# Mutating a nanobody against cbb3-type cytochrome c oxidase subunit III

The target was subunit III of the cbb3-type cytochrome c oxidase from Rhodobacterales.

Target sequence: MRYALALLLPSLLAAQGLAQDIDSSDPTLISFGEQVYADACRTCHGAEALGGNGPDIQGALPGDVKTAIRGTDQMPPVELSAGAPEAVAAYLMSLNPKVADIRLRLEAAKRN

Starting nanobody, numbered sequentially along the chain: QVQLVESGGGVVQPGRSLRLSCAASGFTLSSSNIGWYRQAPGKQRELVARISSLDGSTNYADSVKGRFTISRDNSKNTMYLQMNSLKPEDTAVYYCAADIDILTGLFKKHWGQGTQVTVSS

Computed backbone of the complex, before any changes:
Amino acid sequence: MRYALALLLPSLLAAQGLAQDIDSSDPTLISFGEQVYADACRTCHGAEALGGNGPDIQGALPGDVKTAIRGTDQMPPVELSAGAPEAVAAYLMSLNPKVADIRLRLEAAKRN
Amino acid sequence: QVQLVESGGGVVQPGRSLRLSCAASGFTLSSSNIGWYRQAPGKQRELVARISSLDGSTNYADSVKGRFTISRDNSKNTMYLQMNSLKPEDTAVYYCAADIDILTGLFKKHWGQGTQVTVSS
Repeated sequence: MRYALALLLPSLLAAQGLAQDIDSSDPTLISFGEQVYADACRTCHGAEALGGNGPDIQGALPGDVKTAIRGTDQMPPVELSAGAPEAVAAYLMSLNPKVADIRLRLEAAKRN
Repeated sequence: QVQLVESGGGVVQPGRSLRLSCAASGFTLSSSNIGWYRQAPGKQRELVARISSLDGSTNYADSVKGRFTISRDNSKNTMYLQMNSLKPEDTAVYYCAADIDILTGLFKKHWGQGTQVTVSS
């Protein structure tokens, strides 16, 4: 009985991590996000999201991506499949983790 | 009310230098992502250099790395592009641009009218 409990604890922790938060450091999620970015975003936002006809969006958060793809006065709506906006954000956050951290702290401050 | 005004373009021989200036009004450069772009005849506009307002990092197009330097003077609300060792392939209209409202998620991009740089023998 004690050995069965020890084997289950690692599996439960792994499942809990996947269910609650998108791990923005997950290489598989980042790679998928890079592919979606290349197909749907790069034409306007440039290589490595450094800017082009559209703005520099390095370090953008999932909420920023979800808001922007609905369309803005300068950006037309972009249709993405479920999970793709989060993957794009993981890629953008990976391109500049310092900026992503600044944005996360600013988002946290708005809730206070 | 937002305005970006470029200056310093011209015709120069290969190997010479130019310094472009971009004076901003109606917003603060230090709170904006800022950059220089260029458009050569028959080509799409491309990023030349940019500064992030959030972390101060800079990036350059590979074709200009080591030759061009972007900088800003926040007290004058002005950014610059120092262009050294100019080549004929640097011939383009150069634009300054700023991304404002980057903290609100609106990400509005504003452009100057452009200044011509021509590098020819």

Every complex described here was modeled, and every binding outcome is a prediction from those models, not a measurement.

1. The CDR3 mutations L103R and K108R were predicted to boost binding, and the mutant became the parent. Lys108 had only grazed target Asp73 and Gln74, whereas Arg108 formed a salt bridge with the aspartate and lay against the glutamine. Binder position 103 gave up its contact with target Leu106. Nearby, the binder's own Leu106 settled onto target Thr67 and Ala68, while its Ile102 and Phe107 lost contacts. The new charge pair plausibly helped, although neither mutation was tested alone.

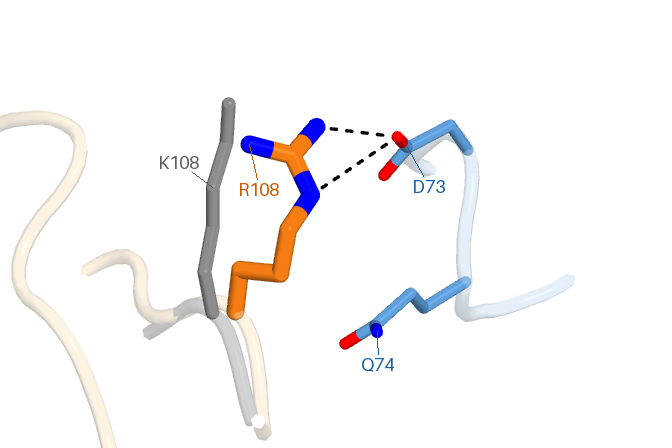
K108R beside target Asp73 and Gln74, with the old side chain in gray, the new one in orange and target residues in blue. Throughout, dashed lines are the polar contacts of just the one model drawn; the discussion ignores those that don't recur across predictions.

2. With N59Y in CDR2 and G105I in CDR3, the design ranked worse than the parent. Tyr59 rested on target Leu50 as asparagine had, and Ile105 added packing against target Asp64 and Thr67. Despite some gains elsewhere, binder Asn33, Arg50 and Leu106 lost packing against target Asp56, Leu50 and Ala68, respectively. The added bulk may have been accommodated at the expense of existing contacts.

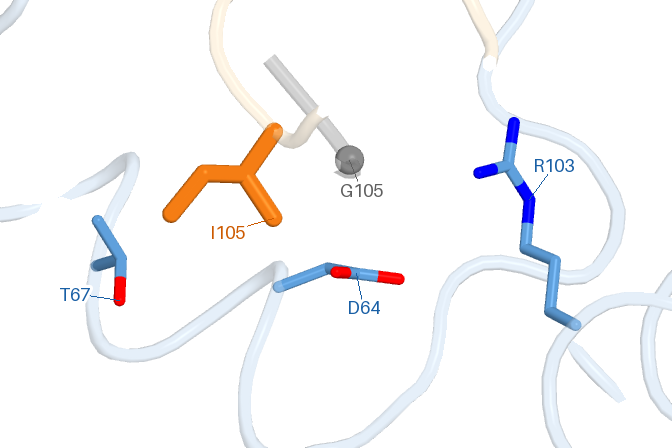
G105I with target Asp64, Thr67 and Arg103.

3. D55S in CDR2, combined with R108Y, was expected to reduce affinity. Ser55 still touched target Lys98 but lacked the aspartate's hydrogen bond to Asn96 and its contact with Val99. Tyr108 stayed against target Gln74 but, being uncharged, could not form the salt bridge with Asp73. Either loss could have contributed.

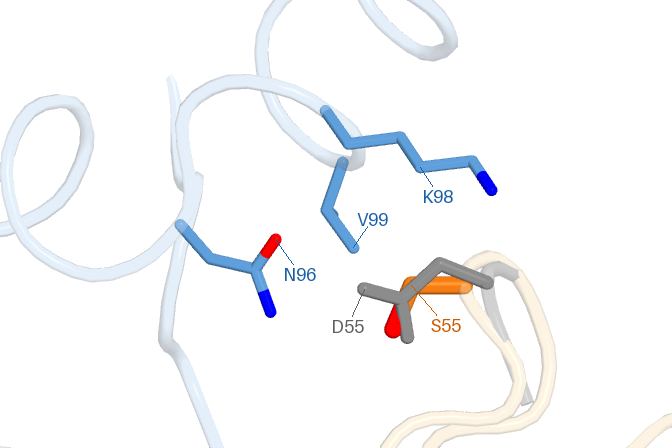
D55S with target Asn96, Lys98 and Val99.

4. The mutant carrying L54N in CDR2 and G105N ranked far worse. Leu54 had nestled against Val99 and Ile102 on a target helix, whereas Asn54 only brushed Val99, and Asn105 found no lasting partner. Hydrogen bonds from binder Arg50 to target Gln58 and from binder Asp55 to target Asn96 also disappeared. A polar amide is a poor match for aliphatic side chains, so uncovering this hydrophobic patch was a likely cost.

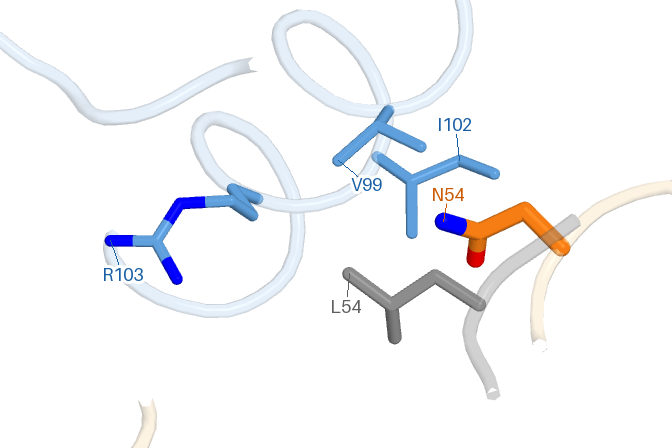
L54N with target Val99, Ile102 and Arg103.

5. T104G and K109Q, both in CDR3, were predicted to diminish binding greatly. In the parent, Thr104 hydrogen-bonded to target Lys110. Lys109 lay along target Gly54 and bonded to its backbone, while the lysine's own backbone bonded to target Gln74. The mutant could not be placed reliably on the target, so its contacts were unknown. Loss of the lysine's reach and a more flexible loop were both possible causes.

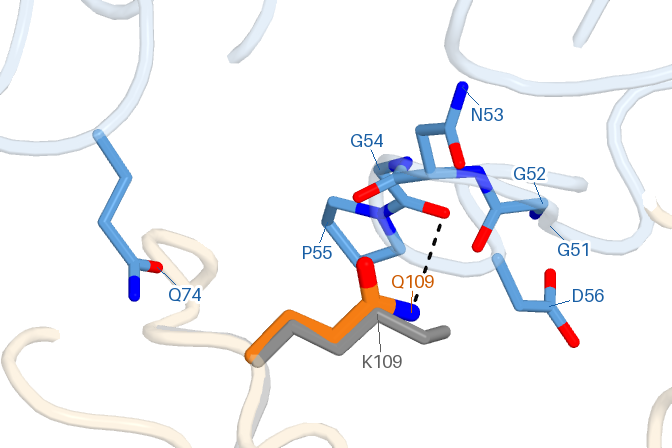
K109Q with the target stretch from Gly51 to Asp56, and Gln74.

6. Pairing R108Q with K109D gave a design that ranked far worse. No dependable binding geometry emerged. The mutations removed two adjacent positive charges, including the partner of target Asp73, and introduced a negative one. A carboxylate would probably be unwelcome near target Asp56 and the backbone carbonyls of its loop.

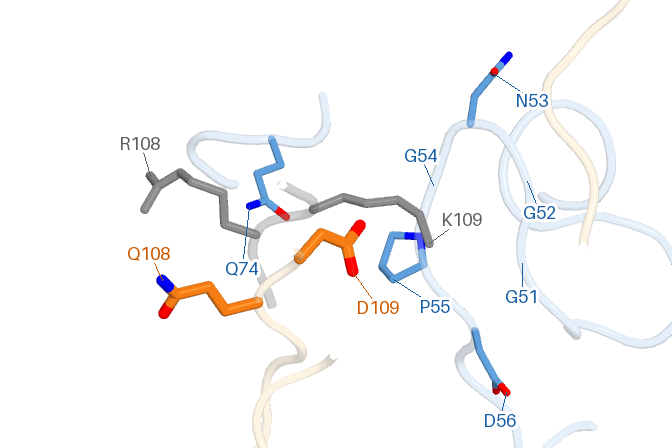
K109D and R108Q with target Gly51 through Asp56, and Gln74.

7. D55Y together with R108L was expected to reduce affinity sharply. The modeled complex was again too uncertain to interpret. Judging from the parent, leucine would forfeit the salt bridge to target Asp73, and a tyrosine ring might not fit where the compact Asp55 had met target Asn96, Lys98 and Val99.

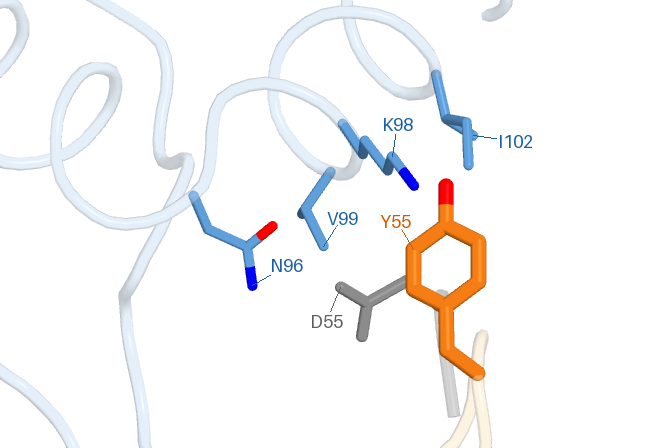
D55Y with target Asn96, Lys98, Val99 and Ile102.

8. The CDR2 pair D55S and S57R was predicted to bind far worse. Ser55 again kept only the contact with target Lys98. Arg57 reached the backbone of target Leu95 with a hydrogen bond, where serine had merely skimmed Asn96, and framework Trp111 lost its contact with target Asn53. The mutations also made CDR2 more positive near target Lys98, which may explain why the new bond did not compensate.

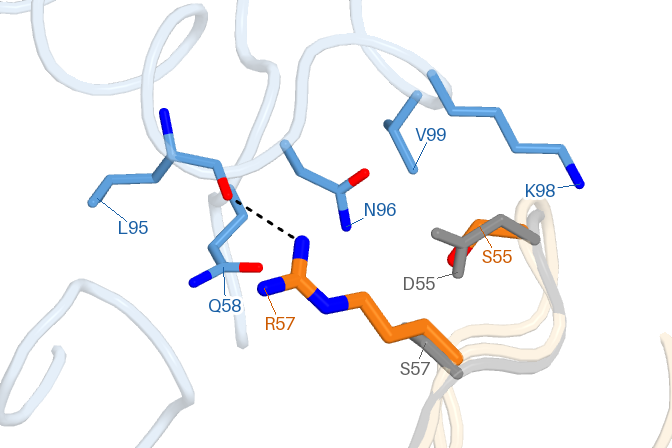
D55S and S57R with target Gln58, Leu95, Asn96, Lys98 and Val99.

9. T104S and F107Y in CDR3 ranked better, and both were carried forward in a new parent. Position 104 switched its hydrogen bond from target Lys110 to Glu107 on the same helix. Tyr107 preserved the ring's packing against target Pro55 and added a hydrogen bond to target Arg103, although binder Trp111 lost its contact with target Asn53. These conservative changes seemed to improve the polar fit, but their separate contributions were unresolved.

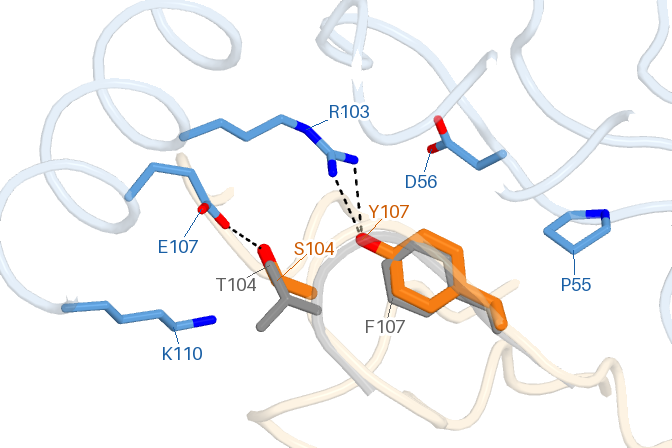
F107Y and T104S with target Pro55, Asp56, Arg103, Glu107 and Lys110.

10. R50K in CDR2, along with Y107L, was predicted to diminish binding severely. Lys50 retained the salt bridge with target Asp56 but not arginine's hydrogen bond to Gln58. Leu107 still met target Pro55 but could not bond to target Arg103. Other contacts lapsed too, including the bond from binder Ser104 to target Glu107. Arginine's branched head can engage several partners, and aromatic rings stack well on proline, so either replacement may have been an incomplete substitute.

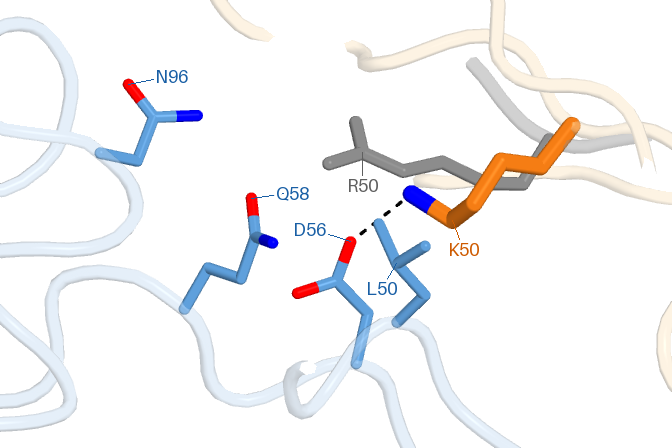
R50K with target Leu50, Asp56, Gln58 and Asn96.

11. A design with R50Y and K109R ranked far worse. It adopted no trustworthy position on the target. Tyrosine could not reproduce the salt bridge from binder Arg50 to target Asp56. Arg109 preserved the charge, but its broader tip may not have suited lysine's place beside target Gly54. The trial could not distinguish these explanations.

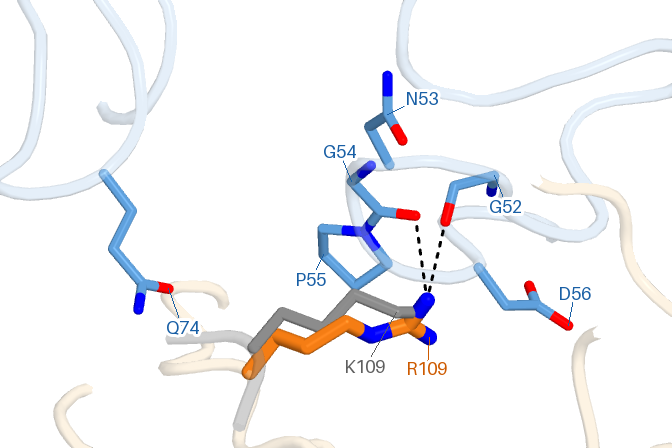
K109R with target Gly52 through Asp56, and Gln74.

12. R50S and R103Q were expected to reduce affinity. Ser50 kept none of arginine's contacts with target Leu50, Asp56 and Gln58, while binder position 103 remained at the fringe of target Thr67. The change at position 50 was thus the likelier cause. The penalty was nevertheless smaller than in trial 10, where the salt bridge survived, hinting that Y107L had mattered there.

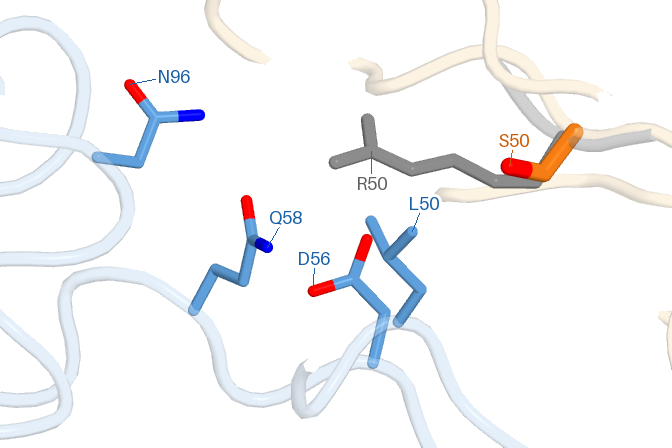
R50S with target Leu50, Asp56, Gln58 and Asn96.

13. After N59S and S104I, the nanobody was predicted to bind far worse. Ser59 maintained contact with target Leu50, though binder Arg50 no longer did. Ile104 lost the hydrogen bond to target Glu107 and only brushed Lys110. A branched hydrocarbon probably suited this charged end of the helix poorly, and a new bond from binder Lys109 to the backbone of target Gly52 did not make up the difference.

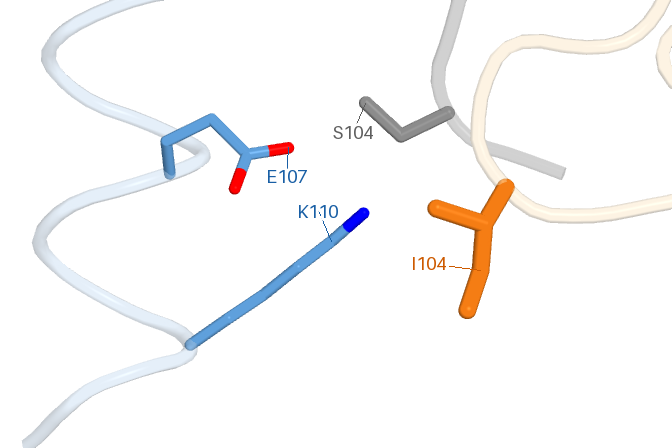
S104I with target Glu107 and Lys110.

14. The neighboring mutations S104K and G105M ranked worse. Despite its complementary charge, Lys104 did not take over serine's interaction with target Glu107, making only glancing contact with Asp64 and Lys110. Met105 leaned on target Arg103, which lost its hydrogen bond to binder Tyr107, while binder Lys109 gained one to target Gly52. As in trial 2, extra packing at position 105 came with no net benefit.

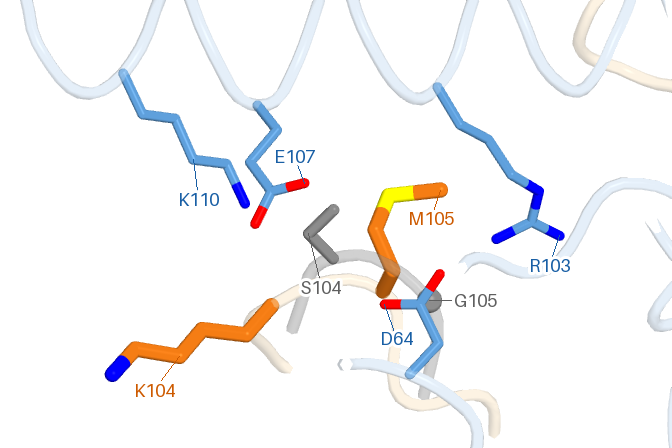
S104K and G105M with target Asp64, Arg103, Glu107 and Lys110.

15. R103L and R108K, which restored two starting residues, were predicted to diminish binding. This agreed with trial 1, but the contacts offered little explanation. Lys108 now formed the salt bridge with target Asp73 and lay against Gln74 just as arginine had, and binder position 103 lost only a marginal touch on target Thr67. The mere presence of the salt bridge therefore did not account for the advantage of the two arginines.

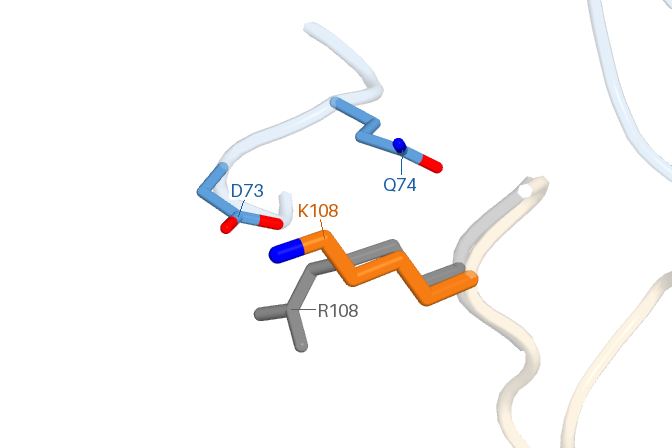
R108K with target Asp73 and Gln74.

16. S52N in CDR2 and D101L in CDR3 were expected to enhance affinity, and this design became the parent. Ser52 had scarcely reached target Val99, whereas Asn52 hydrogen-bonded to target Asp56. Binder Asn33 and Lys109 gained bonds to the target backbone at Asp56 and Gly52, respectively, while binder Leu54 and Tyr107 lost their contacts with target Arg103. A richer network around Asp56 was a plausible cause. Position 101 had no persistent contact before or after, but removing its charge could also have helped.

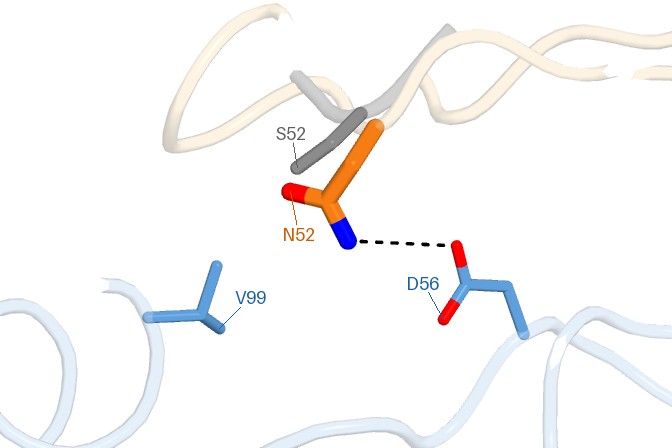
S52N with target Asp56 and Val99.

17. S31L in CDR1 and I100V in CDR3 left predicted binding essentially unchanged, so the parent was retained. Neither position engaged the target consistently with either side chain, which probably explains the tolerance.

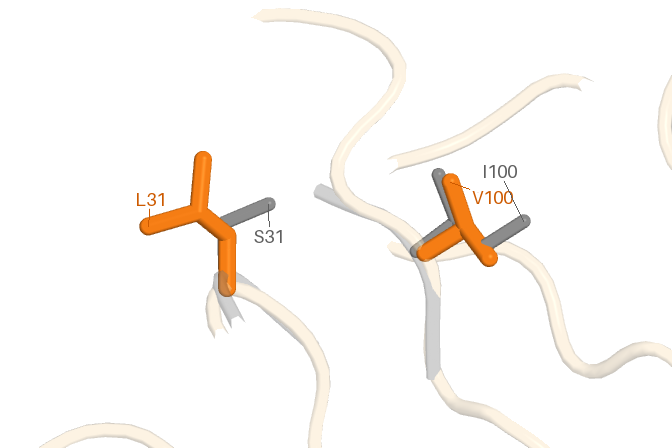
S31L and I100V, with no target residue close enough to be drawn.

18. With S31L and S32A in CDR1, the design ranked about level with the parent and was not adopted. Both serines lay outside the steady interface, as did their replacements. Added hydrophobicity apparently offered nothing where there was no target surface to cover.

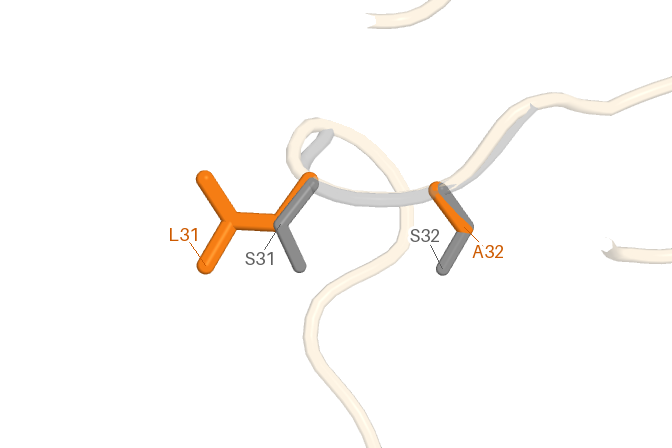
S31L and S32A, with no target residue near enough to show.

19. Y107K combined with K109Q was predicted to bind far worse. The mutations removed the ring resting on target Pro55 and the lysine side chain that bonded to the target backbone at Gly52 and Gly54. No reliable complex was obtained. The same had happened whenever Lys109 was replaced, which suggested an anchoring role, although a second mutation was always present.

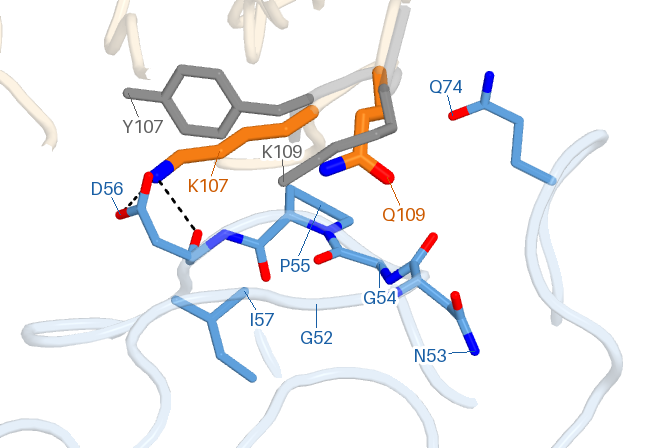
K109Q and Y107K with target Gly52 through Ile57, and Gln74.

The best design was that of trial 16. It carried S52N, D101L, L103R, T104S, F107Y and K108R, ranked far better than the starting nanobody, and had a confidently modeled interface.

Final sequence: QVQLVESGGGVVQPGRSLRLSCAASGFTLSSSNIGWYRQAPGKQRELVARINSLDGSTNYADSVKGRFTISRDNSKNTMYLQMNSLKPEDTAVYYCAADILIRSGLYRKHWGQGTQVTVSS

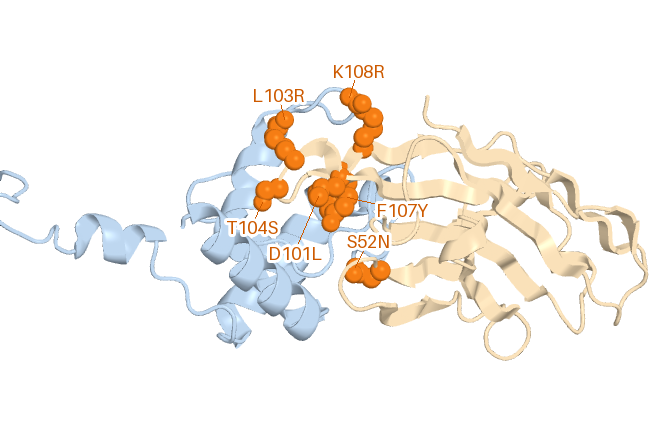
The whole final complex, with the target in pale blue, the binder in pale orange and side chains that differ from the start as orange spheres.

The predictions favored a binder that surrounded the target loop from Leu50 to Gln58 with well-placed polar groups. Binder Arg50 bridged target Asp56 and Gln58, while binder Asn33, Asn52 and Asp99 added hydrogen bonds to Asp56. Binder Lys109 engaged the backbone of the loop's glycines, and an aromatic ring at binder position 107 covered target Pro55. The binder's Tyr37, Leu47 and Asn59 packed against the start of the loop.

Around this center, the preferred designs placed hydrophobic Leu54 on target Val99 and Ile102, acidic Asp55 beside target Asn96 and Lys98, and Leu106 on target Thr67 and Ala68. They had a small hydroxyl side chain at binder position 104, facing target Glu107, and arginines at binder positions 103 and 108, the latter paired with target Asp73.

Because mutations came in pairs, these individual preferences remain inferences. On that footing, the predictions argued against replacing the binder's Lys109, Arg50 or Asp55, making position 54 polar, removing the ring at 107 or the charge at 108, and adding bulk at 104 or 105. The changes tried at binder positions 31, 32 and 100 were tolerated but brought no predicted gain.